# A minibinder against a bacterial acyltransferase

The surface covered by this binder lay across strands and loops of an acyltransferase from Pseudomonadota. It offered aromatic and aliphatic side chains, with charged residues in the surrounding loops.

Target sequence: MRVGAGSRILRPWCLSVGQRSQLEHNVFIKITDDKAQLAMGKYVFIGCVSEFDVASRVSIGSNVLIAPGCFITDHSHRHLAGSFIASQGCENSPVRIGDDVWLGAHSIVLTGVSIGSGAIIGANSVVTCNVMSMTIVAGSPARVVGART

Starting binder, 66 residues: DEEEDVRRMFRFIRRYPELFFGVDGDGYYRFRPSRYLVDFLIDMAEDFGDDDALDFLRYYRRYVDD

Predicted complex (target, then binder):
């Protein structure tokens, strides 16, 4: 795997990467638990300044383009009535990204989201719900704006 | 198999750059296709034997470092 200058991988033993995959510059892979996993297939390009925050499991298929400045996380702090958010535990749900997915710049993928194969995520999108295969979504929150032909 | 048409993928990125690279608060693109992205797509086109994509990408590659 080619890794651009300034990129950092915490717990690299929890990372698996297929052939021909590449991290551009200043990518931050933050795996925060020894039991957590980040798995990528073949021909995955991670654009610069993108960040993964992995506490459970993130899986990415093959032929995936992740544009610069994206953020993918499989956990969030819980928000419970009567308590400060910082005093609560995190909720973890796996994130799955299929094959042939394009994730546009500065997009955010939140915990528990599955993105179907062939989907396109427009720039500056916040993906809070599952994305069906072969669809184009955009916005914050992301909504279907088209389909691939 | 449209998933293996690297030339079409790159042409789509160039035709709709806002979709992939976004704009900042002033309306300027924050990113452009880097030499690293173009070289990544060339490697794919070589592995899949897509000569039309190779010709297109290699022509474009000549201008990325400018």
């Amino acid at each position: 795997m080619r890794v651009g200058a300034g990129s950092r991988i915490l717990r690299p033993w929890c990372l698996s990467v297929g052939q021909r995959s590449q991290l551009e510059h200043n990518v931050f892979i933050k795996i925060t638990d020894d039991k957590a996993q980040l798995a990528m297939g073949k021909y995955v390009f991670i654009g610069c300044v993108s960040e993964f925050d992995v506490a459970s499991r993130v899986s990415i298929g093959s032929n995936v383009l992740i544009a610069p400045g994206c953020f993918i996380t499989d956990h969030s702090h819980r928000h419970l009535a009567g308590s400060f958010i910082a005093s609560q535990g995190c909720e973890n749900s796996p994130v799955r990204i299929g094959d042939d997915v394009w994730l546009g710049a500065h997009s955010i993928v939140l915990t528990g989201v599955s993105i179907g194969s062939g989907a396109i995520i427009g720039a500056n999108s916040v993906v809070t719900c599952n994305v069906m295969s072969m669809t184009i979504v955009a916005g914050s929150p992301a909504r279907v704006v088209g389909a691939r032909t | 198999d449209e998933e293996e048409d690297v030339r079409r993928m790159f042409r789509f990125i160039r035709r709709y750059p806002e979709l992939f690279f976004g704009v900042d608060g002033d309306g300027y693109y924050r990113f452009r296709p880097s030499r690293y992205l173009v070289d990544f797509l060339i490697d794919m086109a070589e592995d899949f034997g897509d000569d039309d994509a190779l010709d297109f990408l290699r022509y474009y590659r000549r201008y990325v470092d400018d």

All structures and effects on binding described here came from computation, not experiment. Each mutant was made from the best design up to that point, called the parent, and compared with it. Every replacement was in the binder.

## The second helix and the preceding loop

The leucine 37 to phenylalanine mutant was predicted to bind less strongly than the starting design. Leu37, in the second helix, had rested against the target's Phe45. A ring could in principle have covered more of that aromatic neighbor, but no reliable complex was obtained to show why it fared worse here.

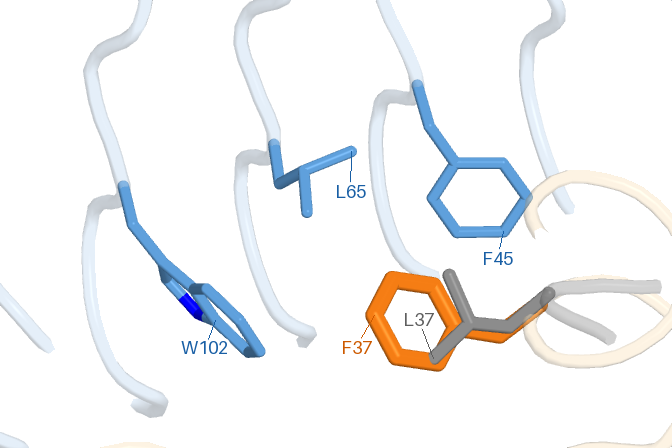
Leucine 37 to phenylalanine near target Phe45, Leu65 and Trp102, with the old side chain gray, the new one orange and target residues blue. In every panel, a dashed line is a polar contact in that particular model; the text goes by what most predictions agree on, which may be fewer bonds.

A mutant combining phenylalanine 21 to serine, phenylalanine 31 to leucine, tyrosine 36 to threonine and phenylalanine 40 to methionine was modelled as binding less tightly than the parent. Phe40 had covered the target's Tyr43, Val44, Phe45 and Leu65, and Tyr36 its Glu24 and Phe45. In the loop, Phe31 had met target Pro68, Ala105 and His106. Losing so much aromatic surface may explain why the placement became uncertain.

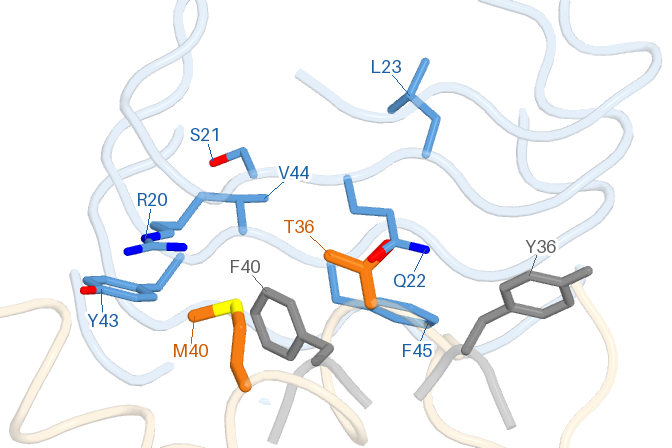
Phenylalanine 40 to methionine and tyrosine 36 to threonine, overlaid on the parent's pose near target Gln22, Tyr43 and Phe45.

The mutant with aspartate 5 to threonine, leucine 19 to isoleucine, phenylalanine 20 to tyrosine and tyrosine 29 to phenylalanine was expected to come out ahead if tested, and it became the parent. Thr5 made a new contact with target Asp100, perhaps helped by the removal of a negative charge. Ile19 leaned on target Trp102 and Tyr20 on both Trp102 and Leu65, while the earlier backbone hydrogen bonds to Ala123 and Ala105 disappeared. Binder Phe12 left Trp102 and gained Arg148, and Phe29 made no lasting contact. No single replacement could be credited for this rearrangement.

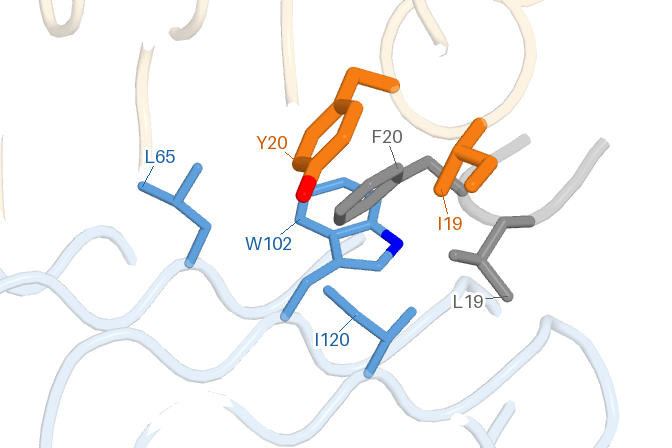
Phenylalanine 20 to tyrosine and leucine 19 to isoleucine near target Leu65, Trp102 and Ile120, with the old binder overlaid on the new pose.

Made in this new parent, leucine 37 to phenylalanine was expected to gain a great deal of affinity, and it was kept. Leu37 now touched the target's Phe45 and Trp102, and the ring reached Leu65 as well, apparently filling the hydrophobic space among them. The same replacement had fared poorly in the starting design, so its value evidently depended on the surrounding interface.

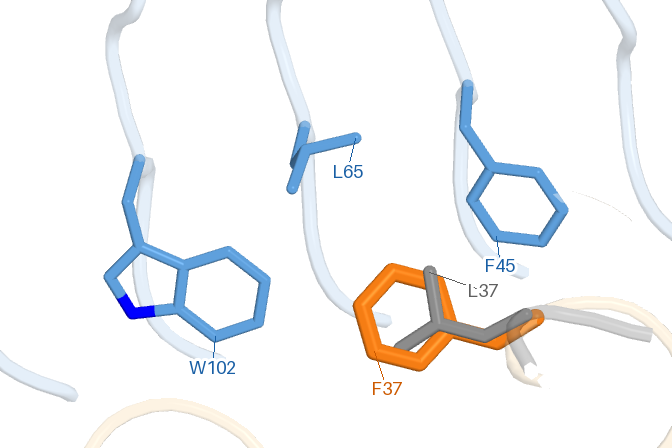
Leucine 37 to phenylalanine beside target Phe45, Leu65 and Trp102.

## Around the target's Leu65 and Trp102

Together, tyrosine 20 to tryptophan, phenylalanine 37 to methionine, phenylalanine 40 to alanine and leucine 41 to isoleucine sharply impaired predicted binding. All four original side chains had touched the target's Leu65. The mutant had no dependable pose, but alanine presumably left a gap where Phe40 had been, and tryptophan may have crowded the loop.

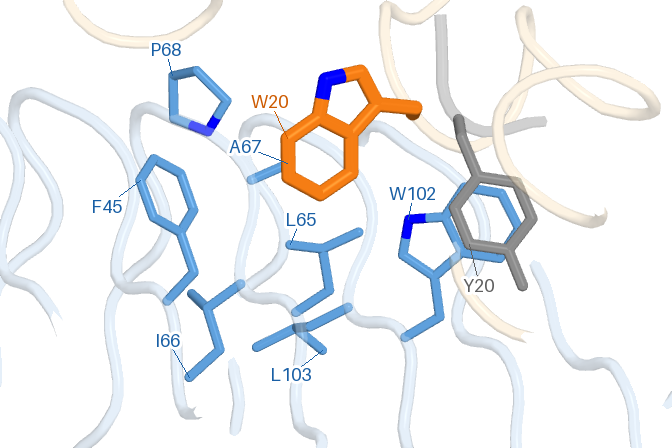
Tyrosine 20 to tryptophan near target Leu65, Pro68 and Trp102.

The mutant with methionine 9 to lysine, isoleucine 19 to valine, tyrosine 20 to leucine and phenylalanine 40 to tryptophan was predicted to bind far less strongly. Met9 had lain against target Asp100, and both loop residues against Trp102. Smaller loop side chains may have uncovered that indole, while a larger ring at 40 may not have fitted. The complex was too uncertain to tell.

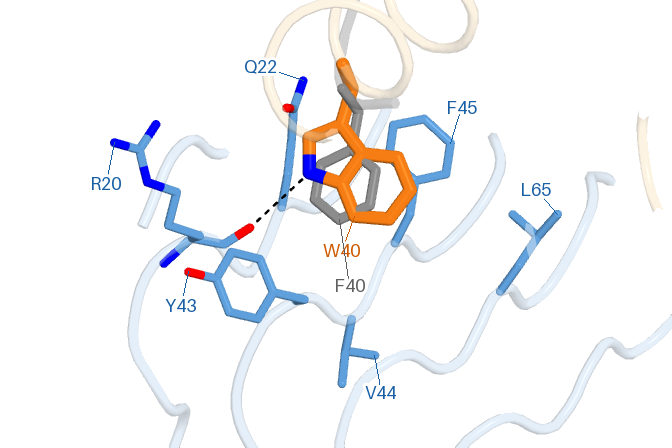
Phenylalanine 40 to tryptophan near target Tyr43, Val44, Phe45 and Leu65.

With glutamate 2 to phenylalanine, methionine 9 to histidine, phenylalanine 12 to leucine and phenylalanine 37 to tyrosine, modelled binding was much looser than the parent's. Glu2 had formed a salt bridge with target Lys42, and Phe12 had lain against Ile120 and Arg148. No trustworthy pose emerged. Besides removing the charge pair, the replacements would have brought a hydroxyl into the hydrophobic site of Phe37, where it might lack a partner.

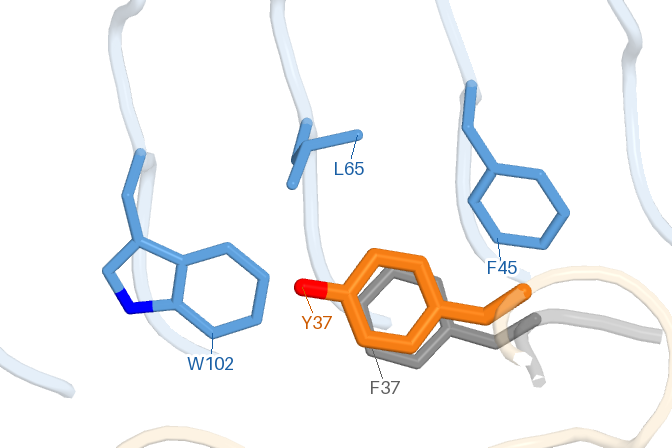
Phenylalanine 37 to tyrosine, overlaid on the parent's pose near target Phe45, Leu65 and Trp102.

The combination of isoleucine 13 to methionine, valine 23 to leucine, arginine 30 to valine and aspartate 66 to asparagine was computed to come out ahead, and it became the parent. Met13, in the first helix, only grazed target Leu65, as isoleucine had. The other positions had no persistent contact before or after, so the contacts did not explain the gain.

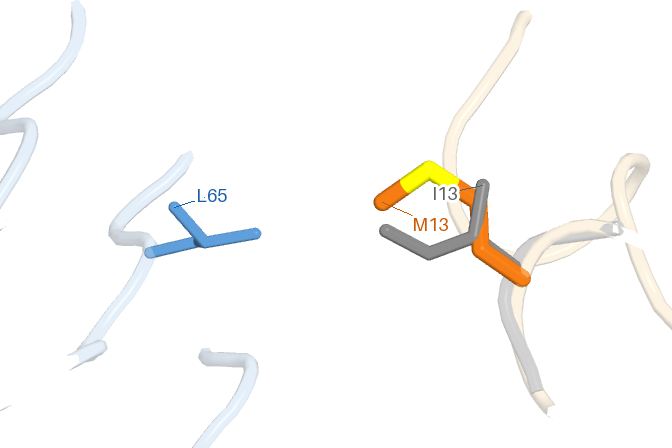
Isoleucine 13 to methionine near target Leu65.

## The charged rim and the adjoining rings

A mutant carrying glutamate 2 to arginine, tyrosine 20 to proline, phenylalanine 40 to tyrosine and aspartate 47 to glutamate was expected to lose much of its affinity. Asp47 had paired with the target's Arg20 and hydrogen bonded to its Tyr43, an arrangement likely sensitive to side-chain length. Although the mutant could not be placed reliably, arginine would have faced the like charge of target Lys42, and proline could hardly have covered Leu65 and Trp102 as tyrosine did.

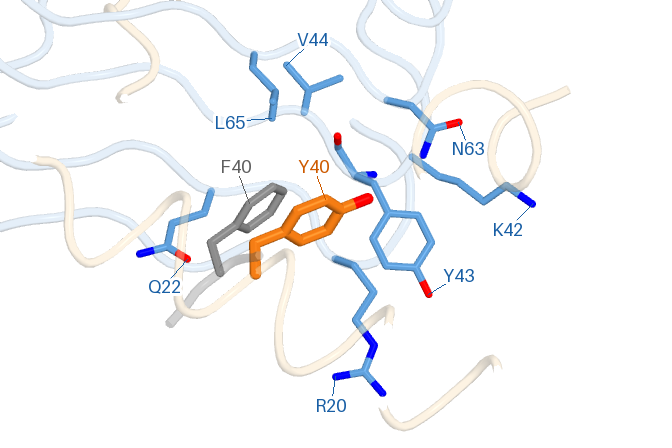
Phenylalanine 40 to tyrosine, overlaid on the parent's pose near target Gln22, Tyr43, Val44 and Leu65.

Aspartate 43 to glutamate left predicted binding about where it was, and the parent was retained. Both acids formed a salt bridge from the second helix to the target's Arg2. The long, flexible arginine could presumably accommodate either length.

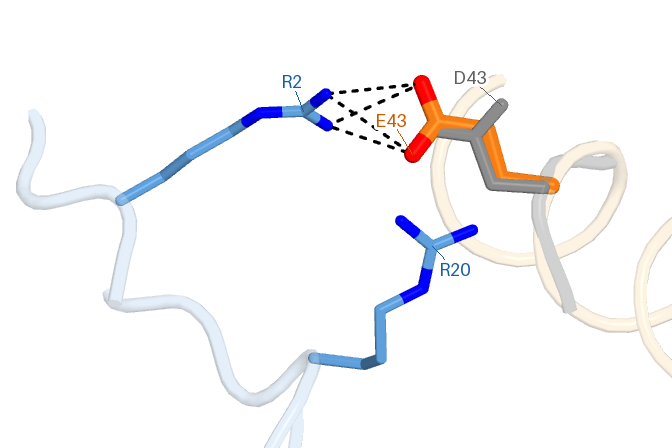
Aspartate 43 to glutamate near target Arg2 and Arg20.

The mutant with threonine 5 to glutamate, glycine 25 to glutamate, tyrosine 28 to glutamate and phenylalanine 37 to leucine was computed to bind far less strongly. Where Thr5 had touched target Asp100, Glu5 sat close to the like charge of Asp99. Leu37 kept the target's Phe45 and Trp102 but lost Leu65, and binder Ile19 slipped off Trp102. Positions 25 and 28 stayed clear of the target. Repulsion and thinner packing probably both contributed, the latter agreeing with the earlier gain from Phe37.

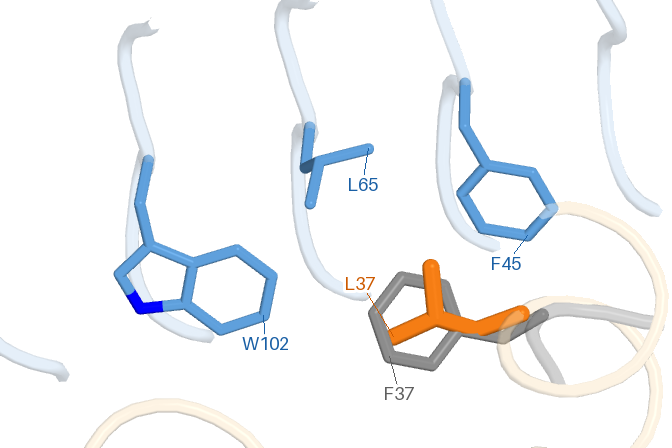
Phenylalanine 37 to leucine beside target Phe45, Leu65 and Trp102.

Valine 6 to alanine, phenylalanine 12 to tyrosine, phenylalanine 40 to aspartate and aspartate 47 to leucine gave a mutant predicted to bind much less tightly, with no credible pose. Val6 had only brushed target Asn63. The likelier costs were a charge on the nonpolar patch beneath Phe40, and a leucine unable to make the polar bonds of Asp47 to target Arg20 and Tyr43.

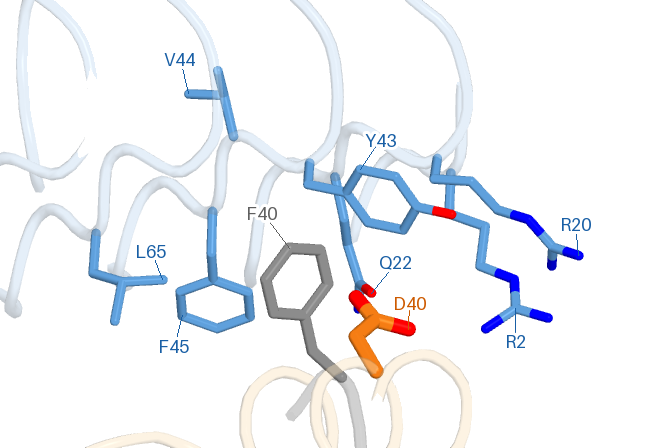
Phenylalanine 40 to aspartate, overlaid on the parent's pose near target Tyr43, Val44, Phe45 and Leu65.

The mutant with arginine 8 to asparagine, isoleucine 19 to aspartate, tyrosine 36 to phenylalanine and phenylalanine 48 to arginine was expected to fall far behind if tested. In this parent Arg8 had paired with target Asp100, though near the like charge of Arg148. Ile19 had covered target Trp102, Phe48 had covered Tyr43, and Tyr36 had lain over Glu24, His25 and Phe45. The new pose was unresolved, but putting charges in place of hydrophobic contacts was a plausible cause.

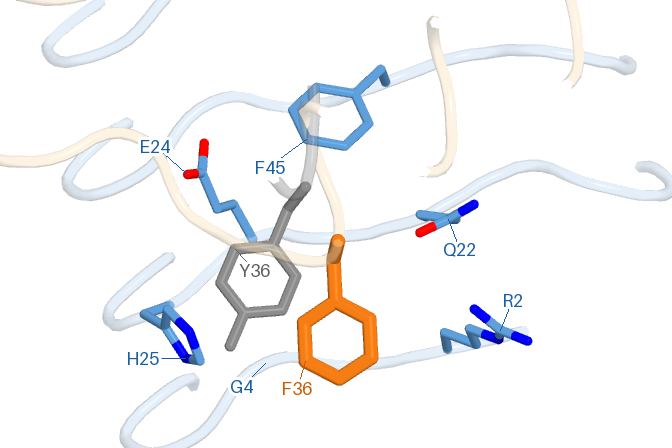
Tyrosine 36 to phenylalanine near target Glu24, His25 and Phe45.

Combining threonine 5 to isoleucine, serine 34 to asparagine, leucine 41 to tyrosine and phenylalanine 48 to tryptophan was expected to cost a great deal of affinity. Ser34 had hydrogen bonded to target Glu24, while Leu41 and Phe48 had fitted against Leu65 and Tyr43, respectively. Every replacement added bulk, so crowding was possible, though no dependable structure showed it.

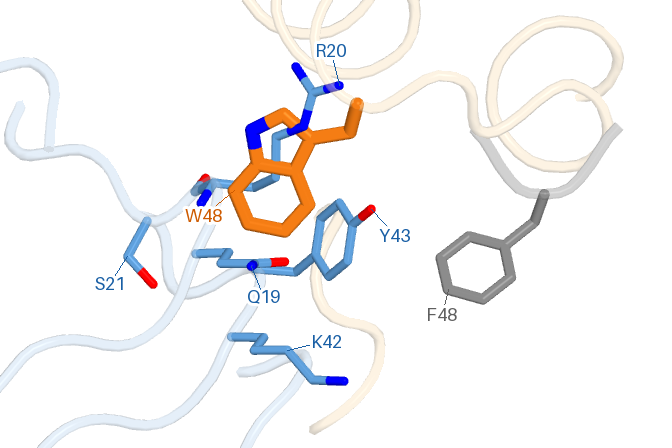
Phenylalanine 48 to tryptophan, overlaid on the parent's pose near target Arg20, Lys42 and Tyr43.

Aspartate 1 to serine, tyrosine 28 to arginine, aspartate 43 to glutamate and phenylalanine 56 to methionine together improved predicted binding, and all were carried forward. Glu43 now reached the target's Arg20 as well as Arg2, whereas the other positions made no stable contact. The added salt bridge was a tempting explanation, but this replacement alone had earlier made no appreciable difference.

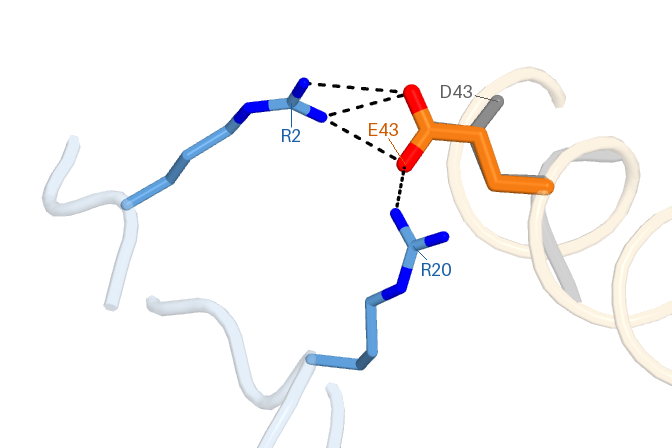
Aspartate 43 to glutamate beside target Arg2 and Arg20.

The reverse mutant, glutamate 43 to aspartate, was predicted to bind about as strongly as the new parent, which was retained. The shorter acid only skimmed target Arg2 and Arg20. These salt bridges therefore seemed to add little, and the preceding gain more likely involved the replacements away from the interface, by a route the contacts did not reveal.

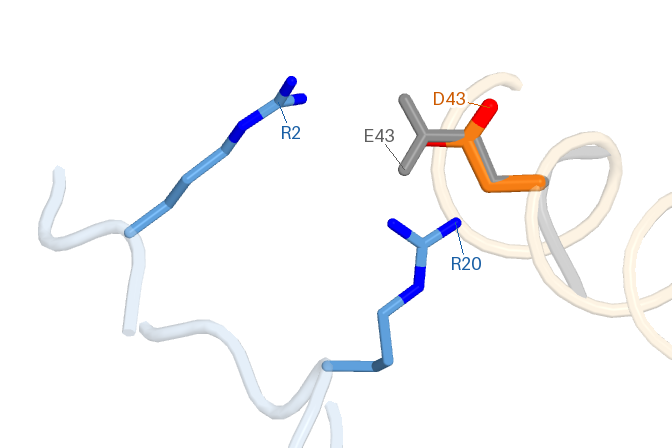
Glutamate 43 to aspartate near target Arg2 and Arg20.

## The first helix, the loop and the second helix

With glutamate 2 to arginine, isoleucine 19 to valine, aspartate 47 to glutamate and phenylalanine 48 to leucine, the binder was modelled as holding far less tightly, and its position was uncertain. Three of these replacements were chemically mild, yet they altered residues fitted against target Trp102, Arg20 and Tyr43. The charge reversal opposite target Lys42 could equally have been responsible.

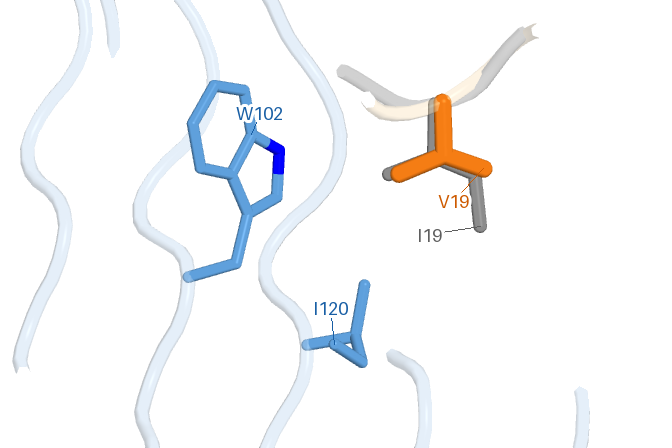
Isoleucine 19 to valine, overlaid on the parent's pose near target Trp102 and Ile120.

The mutant with glutamate 2 to asparagine, phenylalanine 12 to arginine, tyrosine 36 to histidine and phenylalanine 40 to tyrosine was computed to come out far behind. It had no reliable pose. Asparagine could not keep the salt bridge to target Lys42, and arginine would have set a positive charge beside target Arg148, where a neutral ring had lain.

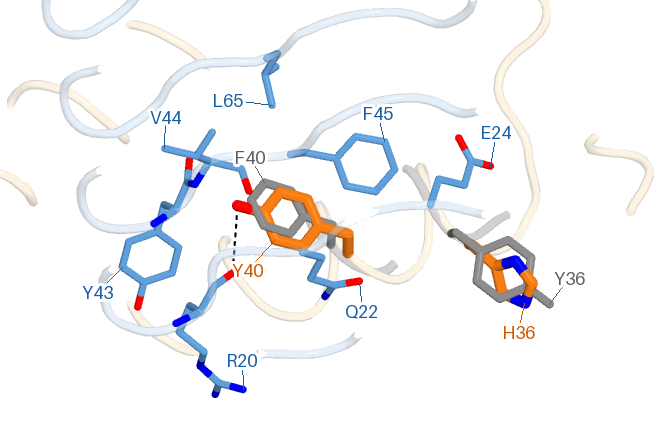
Phenylalanine 40 to tyrosine and tyrosine 36 to histidine near target Glu24, Tyr43 and Phe45.

Methionine 9 to leucine, isoleucine 19 to valine, tyrosine 36 to threonine and phenylalanine 40 to tyrosine were together expected to lose much of the parent's affinity. Valine and threonine would have offered less surface to target Trp102 and Phe45, and the added hydroxyl at 40 may have suited its nonpolar surroundings poorly. With the complex again unresolved, their shares could not be separated.

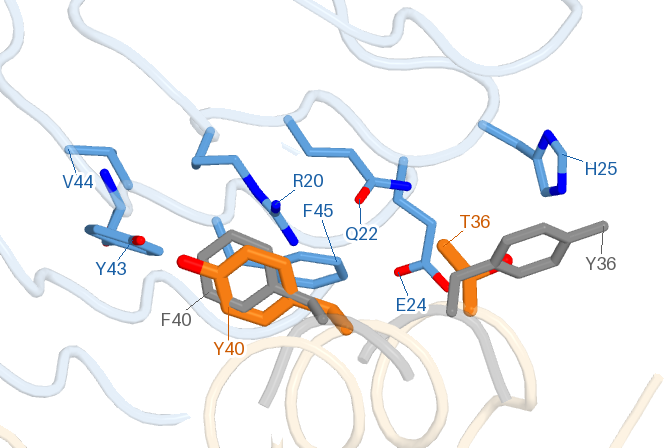
Phenylalanine 40 to tyrosine and tyrosine 36 to threonine near target Glu24, His25, Tyr43 and Phe45.

## The interface as a whole

The best design was the parent formed when Ser1, Arg28, Glu43 and Met56 entered together. Its complex was modelled with confidence, and its predicted binding far exceeded that of the starting design.

Final binder: SEEETVRRMFRFMRRYPEIYFGLDGDGRFVFRPSRYFVDFLIEMAEDFGDDDALDMLRYYRRYVDN

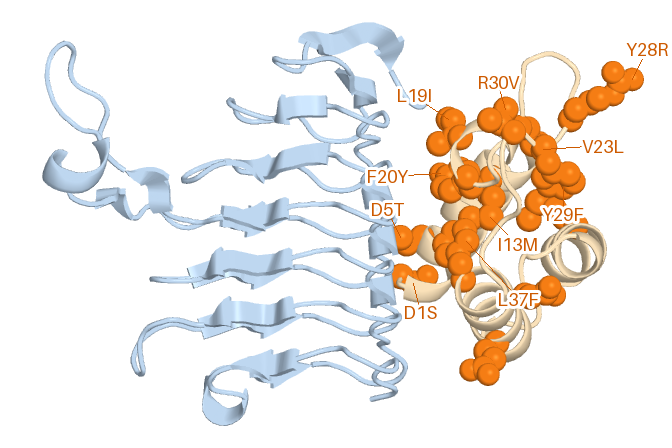
The final complex, with the target pale blue, the binder pale orange and side chains that differ from the start as orange spheres.

The predictions favored close hydrophobic coverage of the target's Tyr43, Phe45, Leu65 and Trp102. The clearest case was phenylalanine at binder position 37, once Thr5, Ile19, Tyr20 and Phe29 were present. Around it, the favored binder had aromatic rings at 12, 20, 36, 40 and 48 and aliphatic side chains at 19 and 41. Every mutant that replaced Phe40 fared worse, although these positions, apart from 37, were only ever changed in combination.

At the rim, the predictions favored keeping binder Glu2 opposite target Lys42, Ser34 beside Glu24, Asp47 against Arg20 and Tyr43, and a small neutral residue at 5 near Asp100. Either acid served at binder position 43. The predictions argued against charges or added hydroxyls at 37 and 40, against resizing well-fitted side chains, and against placing like charges near the target's Lys42, Asp99 or Arg148.